Client: The target is an actinomycete protein containing a region 4 type 2 domain of RNA polymerase sigma factor 70. Its sequence: MNDALDHEEGIVNVSDKRALVPGYEEWLERLSATYEAVTYCCFHRLKDRAPAERVSAEVVAEMLARPKVFQYFGLPFSGQIGRLTEPRISRARQGEVGSGASWQQLRAALLEVPREEQRAFVLTCIEGCSDAEIAAALGCDEETARRRRESMTELLQGLSRSVLSPEEREHAGG

My starting 75-residue minibinder: MKDEEFIKVLKDPSVSPKELKKYVEEQLKSIDYKKYNDPALILFIFIEFLKQLKELYPDNPVLQEHIDIIFKALQ

Here is the predicted structure of the unmutated complex.
């Protein structure tokens, strides 16, 4: 399990990769690449980095609120990104720019998700497993599997809200 | 191919839909796969590039038509 501690190398590099569940790490890389691609495109449409980064963070946050979107690939996935991005470019051109959490804050929070929640997320949202299948994979009963799935859902929705609607915490909004 | 060369292709009225398909395939291959490592993101970037070109050249009907042909082919 500890492939980073090979006795022949003499250099120990316990990488942050060992701290993340592999499927979760791959997902986070995909999410990060999505943020970068959206930022790039928005910058060329808006000619201003700050609004472009804001739009991109918000697009990614919308995807976190509905994480089963990451089961899509190819043109369907690119279409989902485009559908979320276009309205936010239009709002930004009108000067409607949000002020919630940044991508960097969102990414930092995702890196701190406990390993058990990471595993539940991968099984549920990426692999599409039922609570029975999650229970079997994690060695727990179905009620425990359901609680872990619900906990991760709540965490992702909270992170999404922190990016999308920071002022709503202080004001009723919507 | 370079973005400037592709834009010239889009503006060229002599380019047939068959030729356009070949140029599109070449342009998609030129996008940096290592940076994004995801065909869906490459498609997203390409589609957004075409949208940007439609905004930059609103008065070029050949370019508009070529891009519309590409959009239909991607559907």
């Amino acid at each position: 399990m500890n492939d980073a501690l090979d006795h022949e190398e003499g250099i120990v590099n316990v990488s942050d990769k060992r701290a993340l569940v592999p499927g979760y790490e791959e997902w986070l890389e995909r999410l990060s690449a999505t943020y970068e691609a959206v930022t790039y495109c928005c910058f060329h449409r808006l000619k201003d980095r700050a609004p472009a980064e804001r739009v991109s963070a918000e697009v990614v946050a919308e995807m976190l609120a509905r994480p089963k979107v990451f089961q899509y690939f190819g043109l369907p996935f690119s279409g989902q990104i485009g559908r979320l991005t276009e309205p936010r470019i239009s709002r930004a051109r009108q000067g409607e720019v949000g002020s919630g959490a940044s991508w960097q804050q969102l990414r930092a929070a995702l890196l701190e998700v406990p390993r058990e929640e990471q595993r539940a997320f991968v099984l549920t949202c990426i692999e599409g497993c039922s609570d029975a299948e999650i229970a079997a994979a994690l060695g727990c009963d179905e009620e425990t599997a359901r609680r872990r799935r619900e906990s991760m859902t709540e965490l992702l929705q909270g992170l999404s809200r922190s990016v999308l609607s920071p002022e709503e915490r202080e004001h009723a909004g919507g | 191919m370079k973005d400037e060369e592709f834009i010239k292709v889009l503006k060229d009225p002599s380019v047939s839909p068959k030729e356009l398909k070949k140029y599109v395939e070449e342009q998609l291959k030129s996008i940096d796969y290592k940076k994004y490592n995801d065909p869906a993101l490459i498609l997203f970037i390409f589609i957004e590039f075409l949208k940007q070109l439609k905004e930059l050249y609103p008065d070029n009907p050949v370019l508009q038509e070529h891009i519309d042909i590409i959009f239909k082919a991607l559907q």

Where is the site?

Consultant: On a mostly helical surface, with hydrophobic target residues A37, V38, F77 and I81 and charged R45, E86 and R93. The binder mainly presents its third helix. The structures, and every verdict on whether binding rises, falls or holds, are computed rather than measured. Each round is compared with the baseline, the best design so far.

Client: Do L43I, F44L, E48D and L74G together make a stronger binder or a weaker one?

Consultant: A much weaker one is predicted, with no reliable pose. Originally, binder L43 meets target L75 and S78, F44 lies between target helices, and E48 pairs with target R45. No single mutation can be blamed.

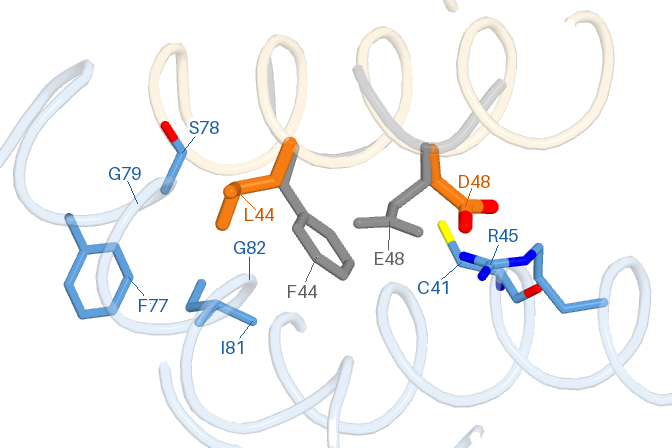
F44L and E48D overlaid on the earlier pose near target C41, R45 and I81, with old side chains gray, new ones orange and target residues blue. Here and below, any dashes link polar atoms that lie close in one sampled model; the text follows the consensus of the predictions, so the two can differ.

Client: Are Y36W, E48N, L56N and H66N bad news for binding?

Consultant: No, predicted binding rises, and this becomes the baseline. The larger W36 keeps target E36 and A37 and adds Y40. N48 trades a salt bridge for hydrogen bonds to target R45 and the C41 backbone, removing a negative charge near E86. Positions 56 and 66 make no lasting contact. The credit cannot be divided.

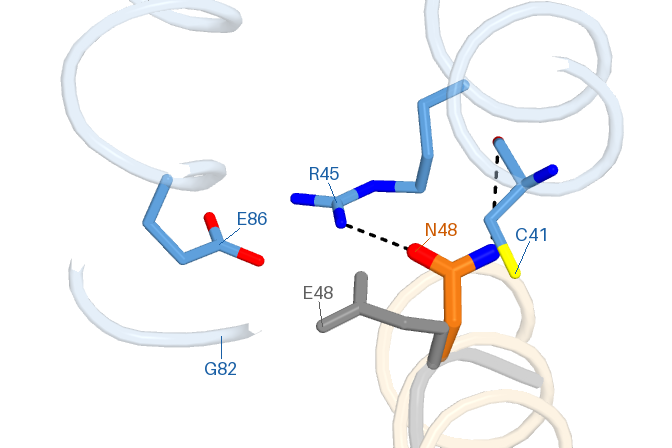
E48N with target C41, R45 and E86.

Client: Predict the effect of N48F on complex formation.

Consultant: It is predicted to be strongly disfavoured. The ring reaches target T85, E86 and I89, but the hydrogen bonds vanish, and extra contact apparently cannot replace them.

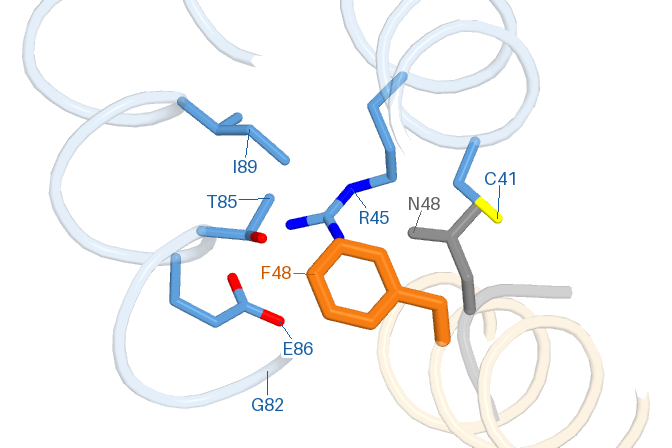
N48F with target C41, R45, T85, E86 and I89.

Client: Does K51Y improve affinity?

Consultant: No, predicted affinity drops. Tyrosine still touches target E86 but cannot form lysine's salt bridge, which probably explains the loss.

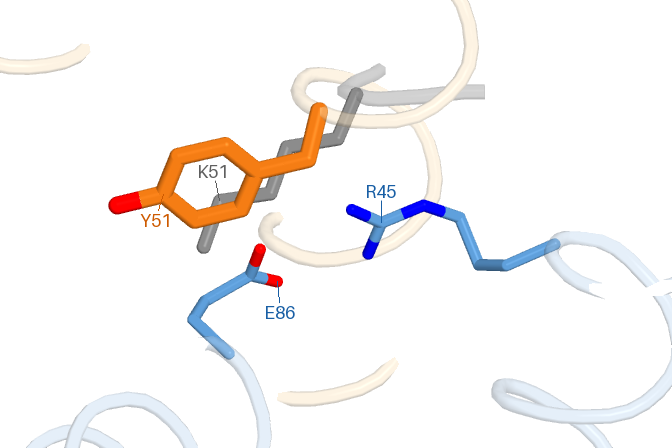
K51Y with target R45 and E86.

Client: Stronger or weaker with D38Y, A40F, L41D and Q52K?

Consultant: Far weaker in the prediction, with no dependable pose. Binder D38 loses the charge that pairs with target R30, and L41D puts charge where leucine meets target A33, T34 and A37. Any of the mutations could contribute.

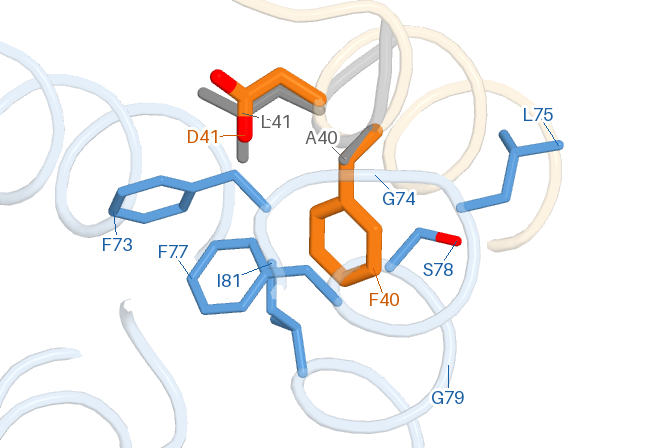
A40F and L41D overlaid on the earlier pose near target G74, F77 and I81.

Client: Is N48I with K51Y bad news?

Consultant: Yes, predicted binding suffers badly, and the pose is uncertain. K51Y alone costs less, suggesting that isoleucine, which lacks asparagine's hydrogen-bonding amide, adds damage.

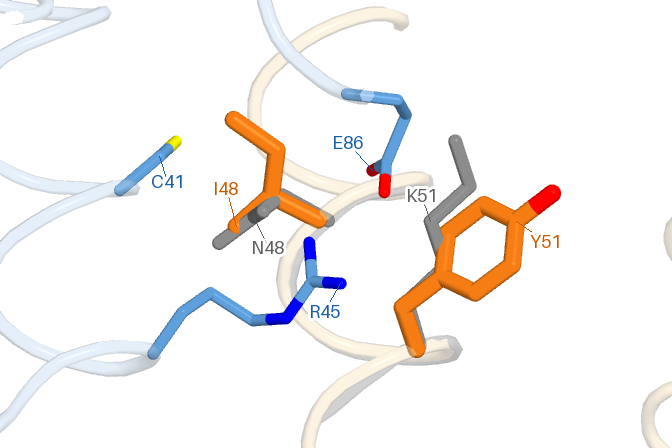
N48I and K51Y overlaid on the earlier pose near target C41, R45 and E86.

Client: What does N48M do to complex formation?

Consultant: The prediction strongly disfavours it. Methionine retains only a contact with target C41, so flexibility seems no substitute for hydrogen bonding.

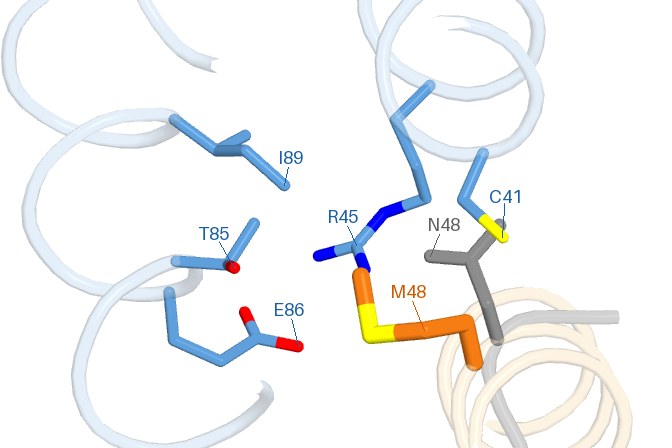
N48M with target C41, R45 and E86.

Client: Do Y33K and N60D improve affinity?

Consultant: Yes, predicted affinity improves, and both join the baseline. Neither loop position holds a target contact, before or after. Binder A40 gains target G74 and F44 gains T85, so the effect may be indirect.

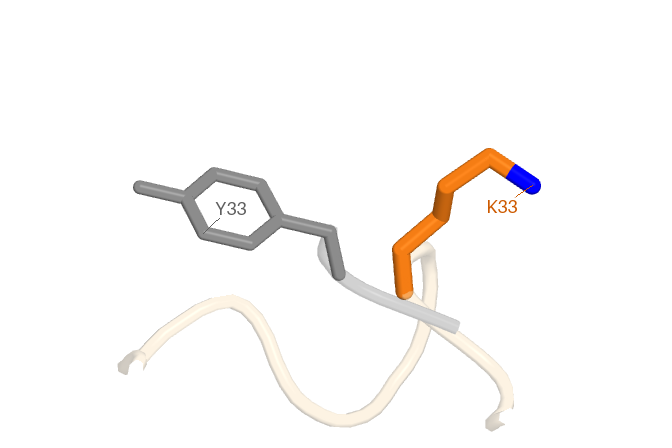
Y33K, with no target residue close enough to draw.

Client: Is the L41G variant stronger or weaker?

Consultant: Much weaker, the prediction says, and it has no settled placement. Glycine removes the side chain resting against target A33, T34 and A37, and may also loosen the binder's helix.

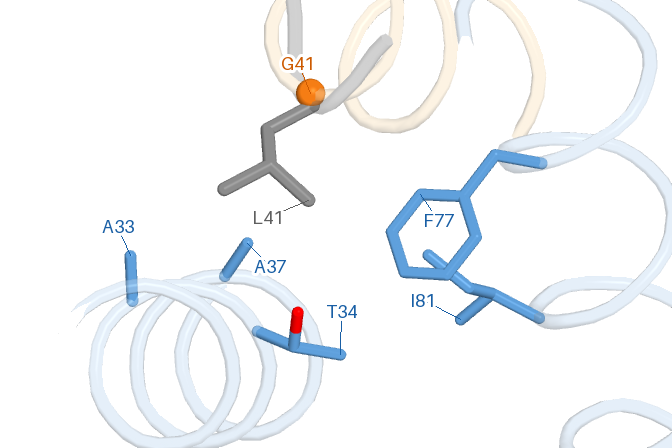
L41G overlaid on the earlier pose near target A33, T34 and A37.

Client: Does E55A hurt binding?

Consultant: Yes, predicted binding falls sharply. Glutamate forms salt bridges with target R45 and R93, while alanine keeps no contact. Those bridges evidently outweigh any repulsion from nearby target E86.

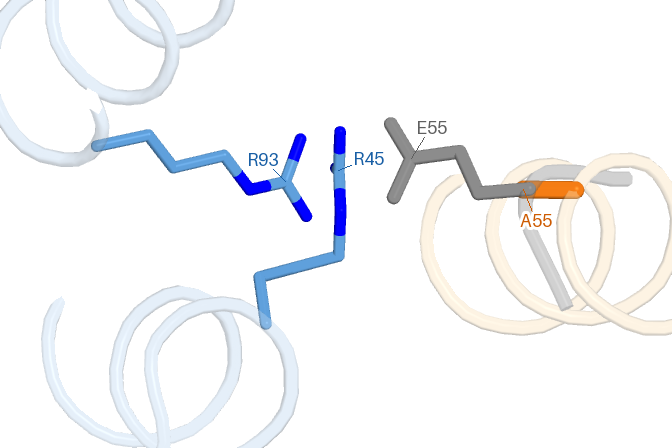
E55A with target R45 and R93.

Client: Predict the outcome of L41E with N48D.

Consultant: Complex formation is predicted to be heavily disfavoured, with no credible pose. Binder position 41 brings charge to a largely nonpolar patch, and aspartate at 48 cannot donate a hydrogen bond to the target's C41 backbone. Either could be responsible.

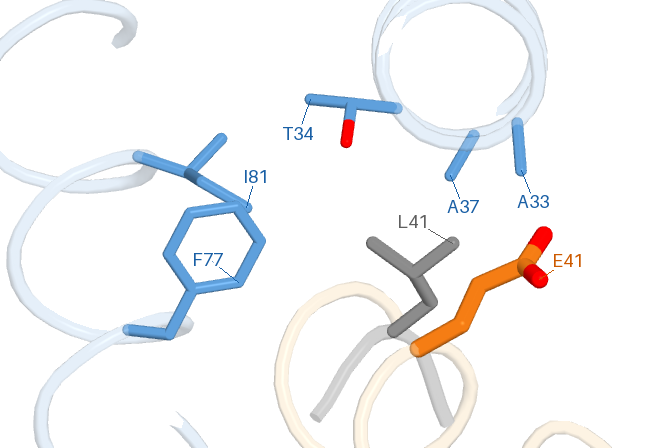
L41E overlaid on the earlier pose near target A33, T34 and A37.

Client: Does affinity improve with A40F?

Consultant: No, computed affinity drops steeply. Alanine sits against target G74 and F77, whereas phenylalanine keeps G74 but swaps F77 for L75. The space seems too tight for a ring.

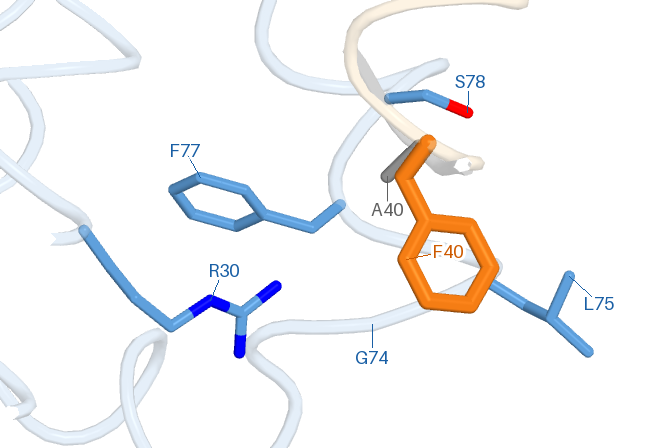
A40F with target G74, L75 and F77.

Client: Stronger or weaker with K11M, Q27F, W36Y and N48E?

Consultant: Predicted to be far weaker. Y36 loses target E36 and Y40, and E48 regains the R45 salt bridge but sits near negative E86. Positions 11 and 27 stay off the interface. This fits a preference for W36 and N48 without isolating either.

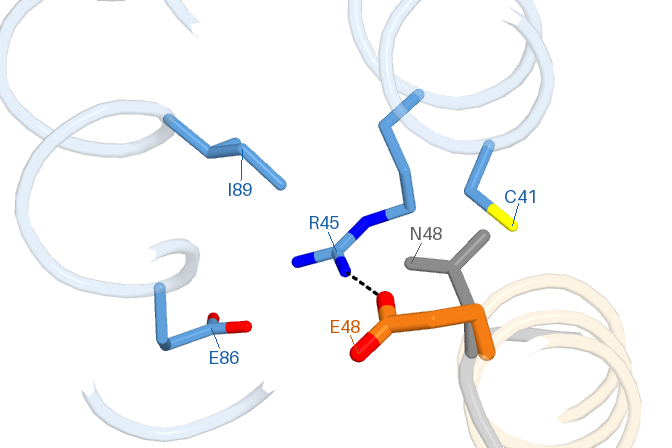
N48E with target C41, R45 and E86.

Client: Is N48L bad news?

Consultant: Yes, predicted binding suffers greatly, and the pose is unresolved. Leucine is close to asparagine in size, which points to the amide's bonds with target C41 and R45 as what matters.

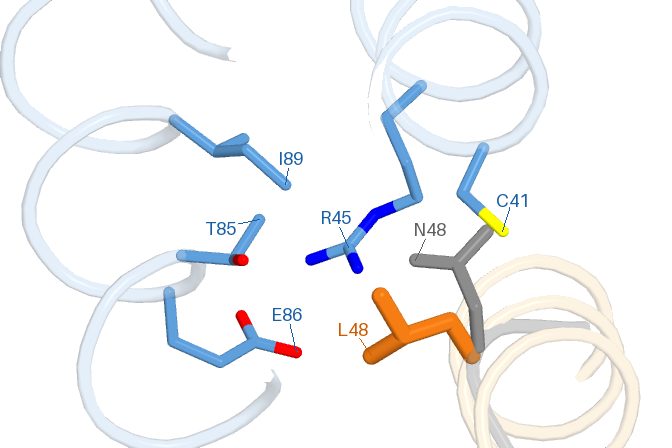
N48L with target C41, R45 and E86.

Client: How do A40E and L74I affect complex formation?

Consultant: It is predicted to be strongly disfavoured. E40 adds hydrogen bonds to target S78, but binder L43 loses target L75, and position 74 loses its faint touch there. Crowding at 40 would fit A40F too, though L74I may contribute.

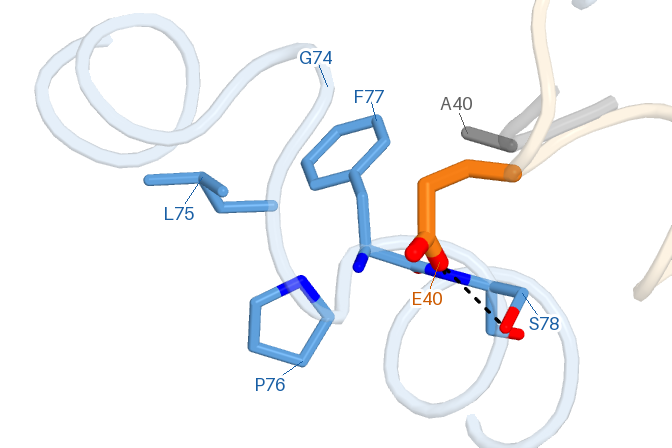
A40E with target G74, L75, F77 and S78.

Client: Does E55D improve affinity?

Consultant: No, modelled affinity drops. The shorter aspartate only grazes target R45 and R93, and binder K51 loses a contact with E86. It costs less than alanine, suggesting that both charge and reach count.

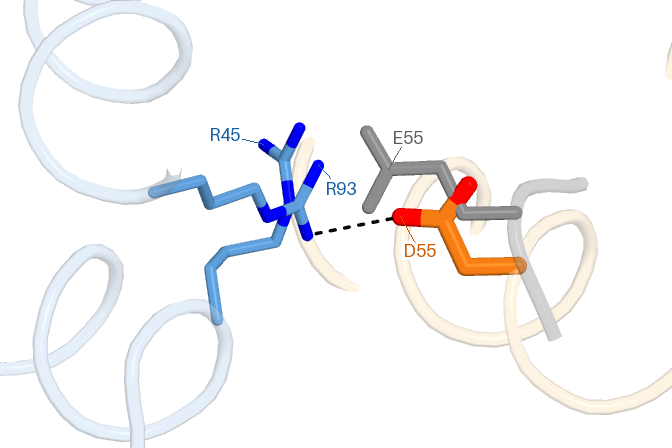
E55D with target R45 and R93.

Client: Stronger or weaker with N37K?

Consultant: Stronger, by prediction, so it joins the baseline. Neither residue at this loop position contacts the target consistently, leaving the gain unexplained.

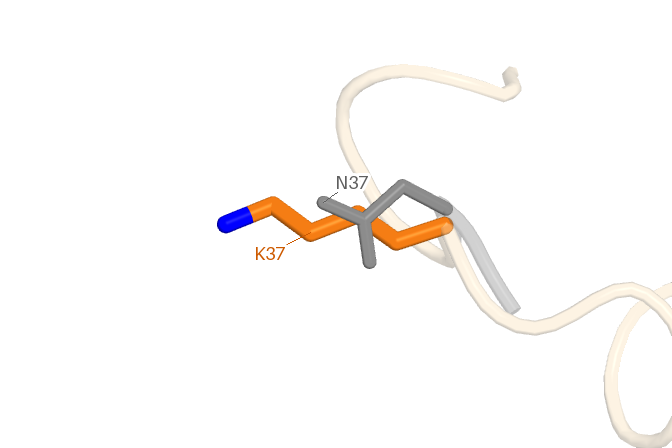
N37K, with no target residue close enough to draw.

Client: Is F44I bad news?

Consultant: No, predicted binding is about the same, and the baseline keeps F44. Isoleucine retains target C41 and I81, exchanging V38, G82 and T85 for A37 and S78. This patch appears to accept either hydrophobic shape.

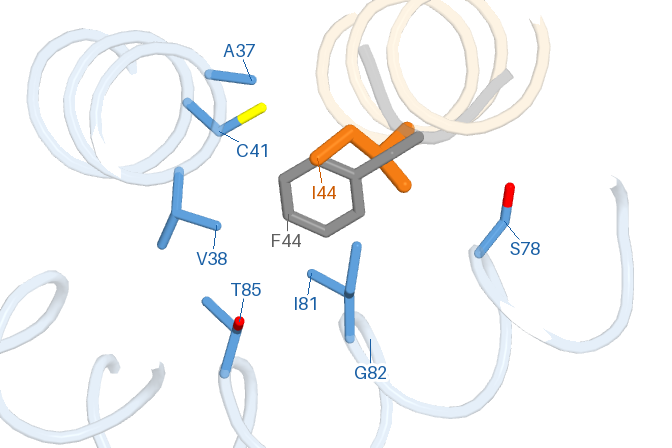
F44I with target A37, V38, C41, S78, I81, G82 and T85.

Client: Which design is best overall?

Consultant: The one carrying Y33K, Y36W, N37K, E48N, L56N, N60D and H66N. It is predicted to bind far better than the start, with a confidently modelled interface: MKDEEFIKVLKDPSVSPKELKKYVEEQLKSIDKKKWKDPALILFIFINFLKQLKENYPDDPVLQENIDIIFKALQ

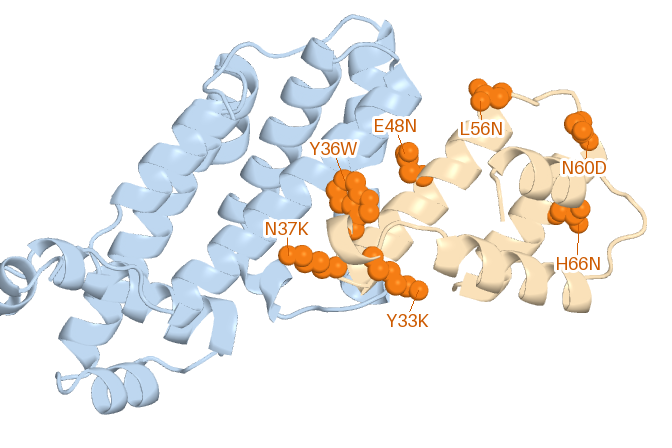
The final complex, with the target pale blue, the binder pale orange and side chains that differ from the start as orange spheres.

Client: What does this target want from a binder?

Consultant: The predictions favor hydrophobic contacts next to a precisely fitted polar patch. On the hydrophobic side, that means small alanine at binder 40 against target G74 and F77, leucine at 41 against A33, T34 and A37, and phenylalanine or isoleucine at 44 against C41 and I81. Tryptophan at 36 reaches target Y40, though its benefit is never isolated.

On the polar side, they favor asparagine at 48 for target C41 and R45, lysine at 51 for E86, and glutamate at 55 for R45 and R93. They argue against bulk at 40, glycine and probably acids at 41, hydrophobic residues and probably acids at 48, losing the positive charge at 51, and shortening the side chain at 55.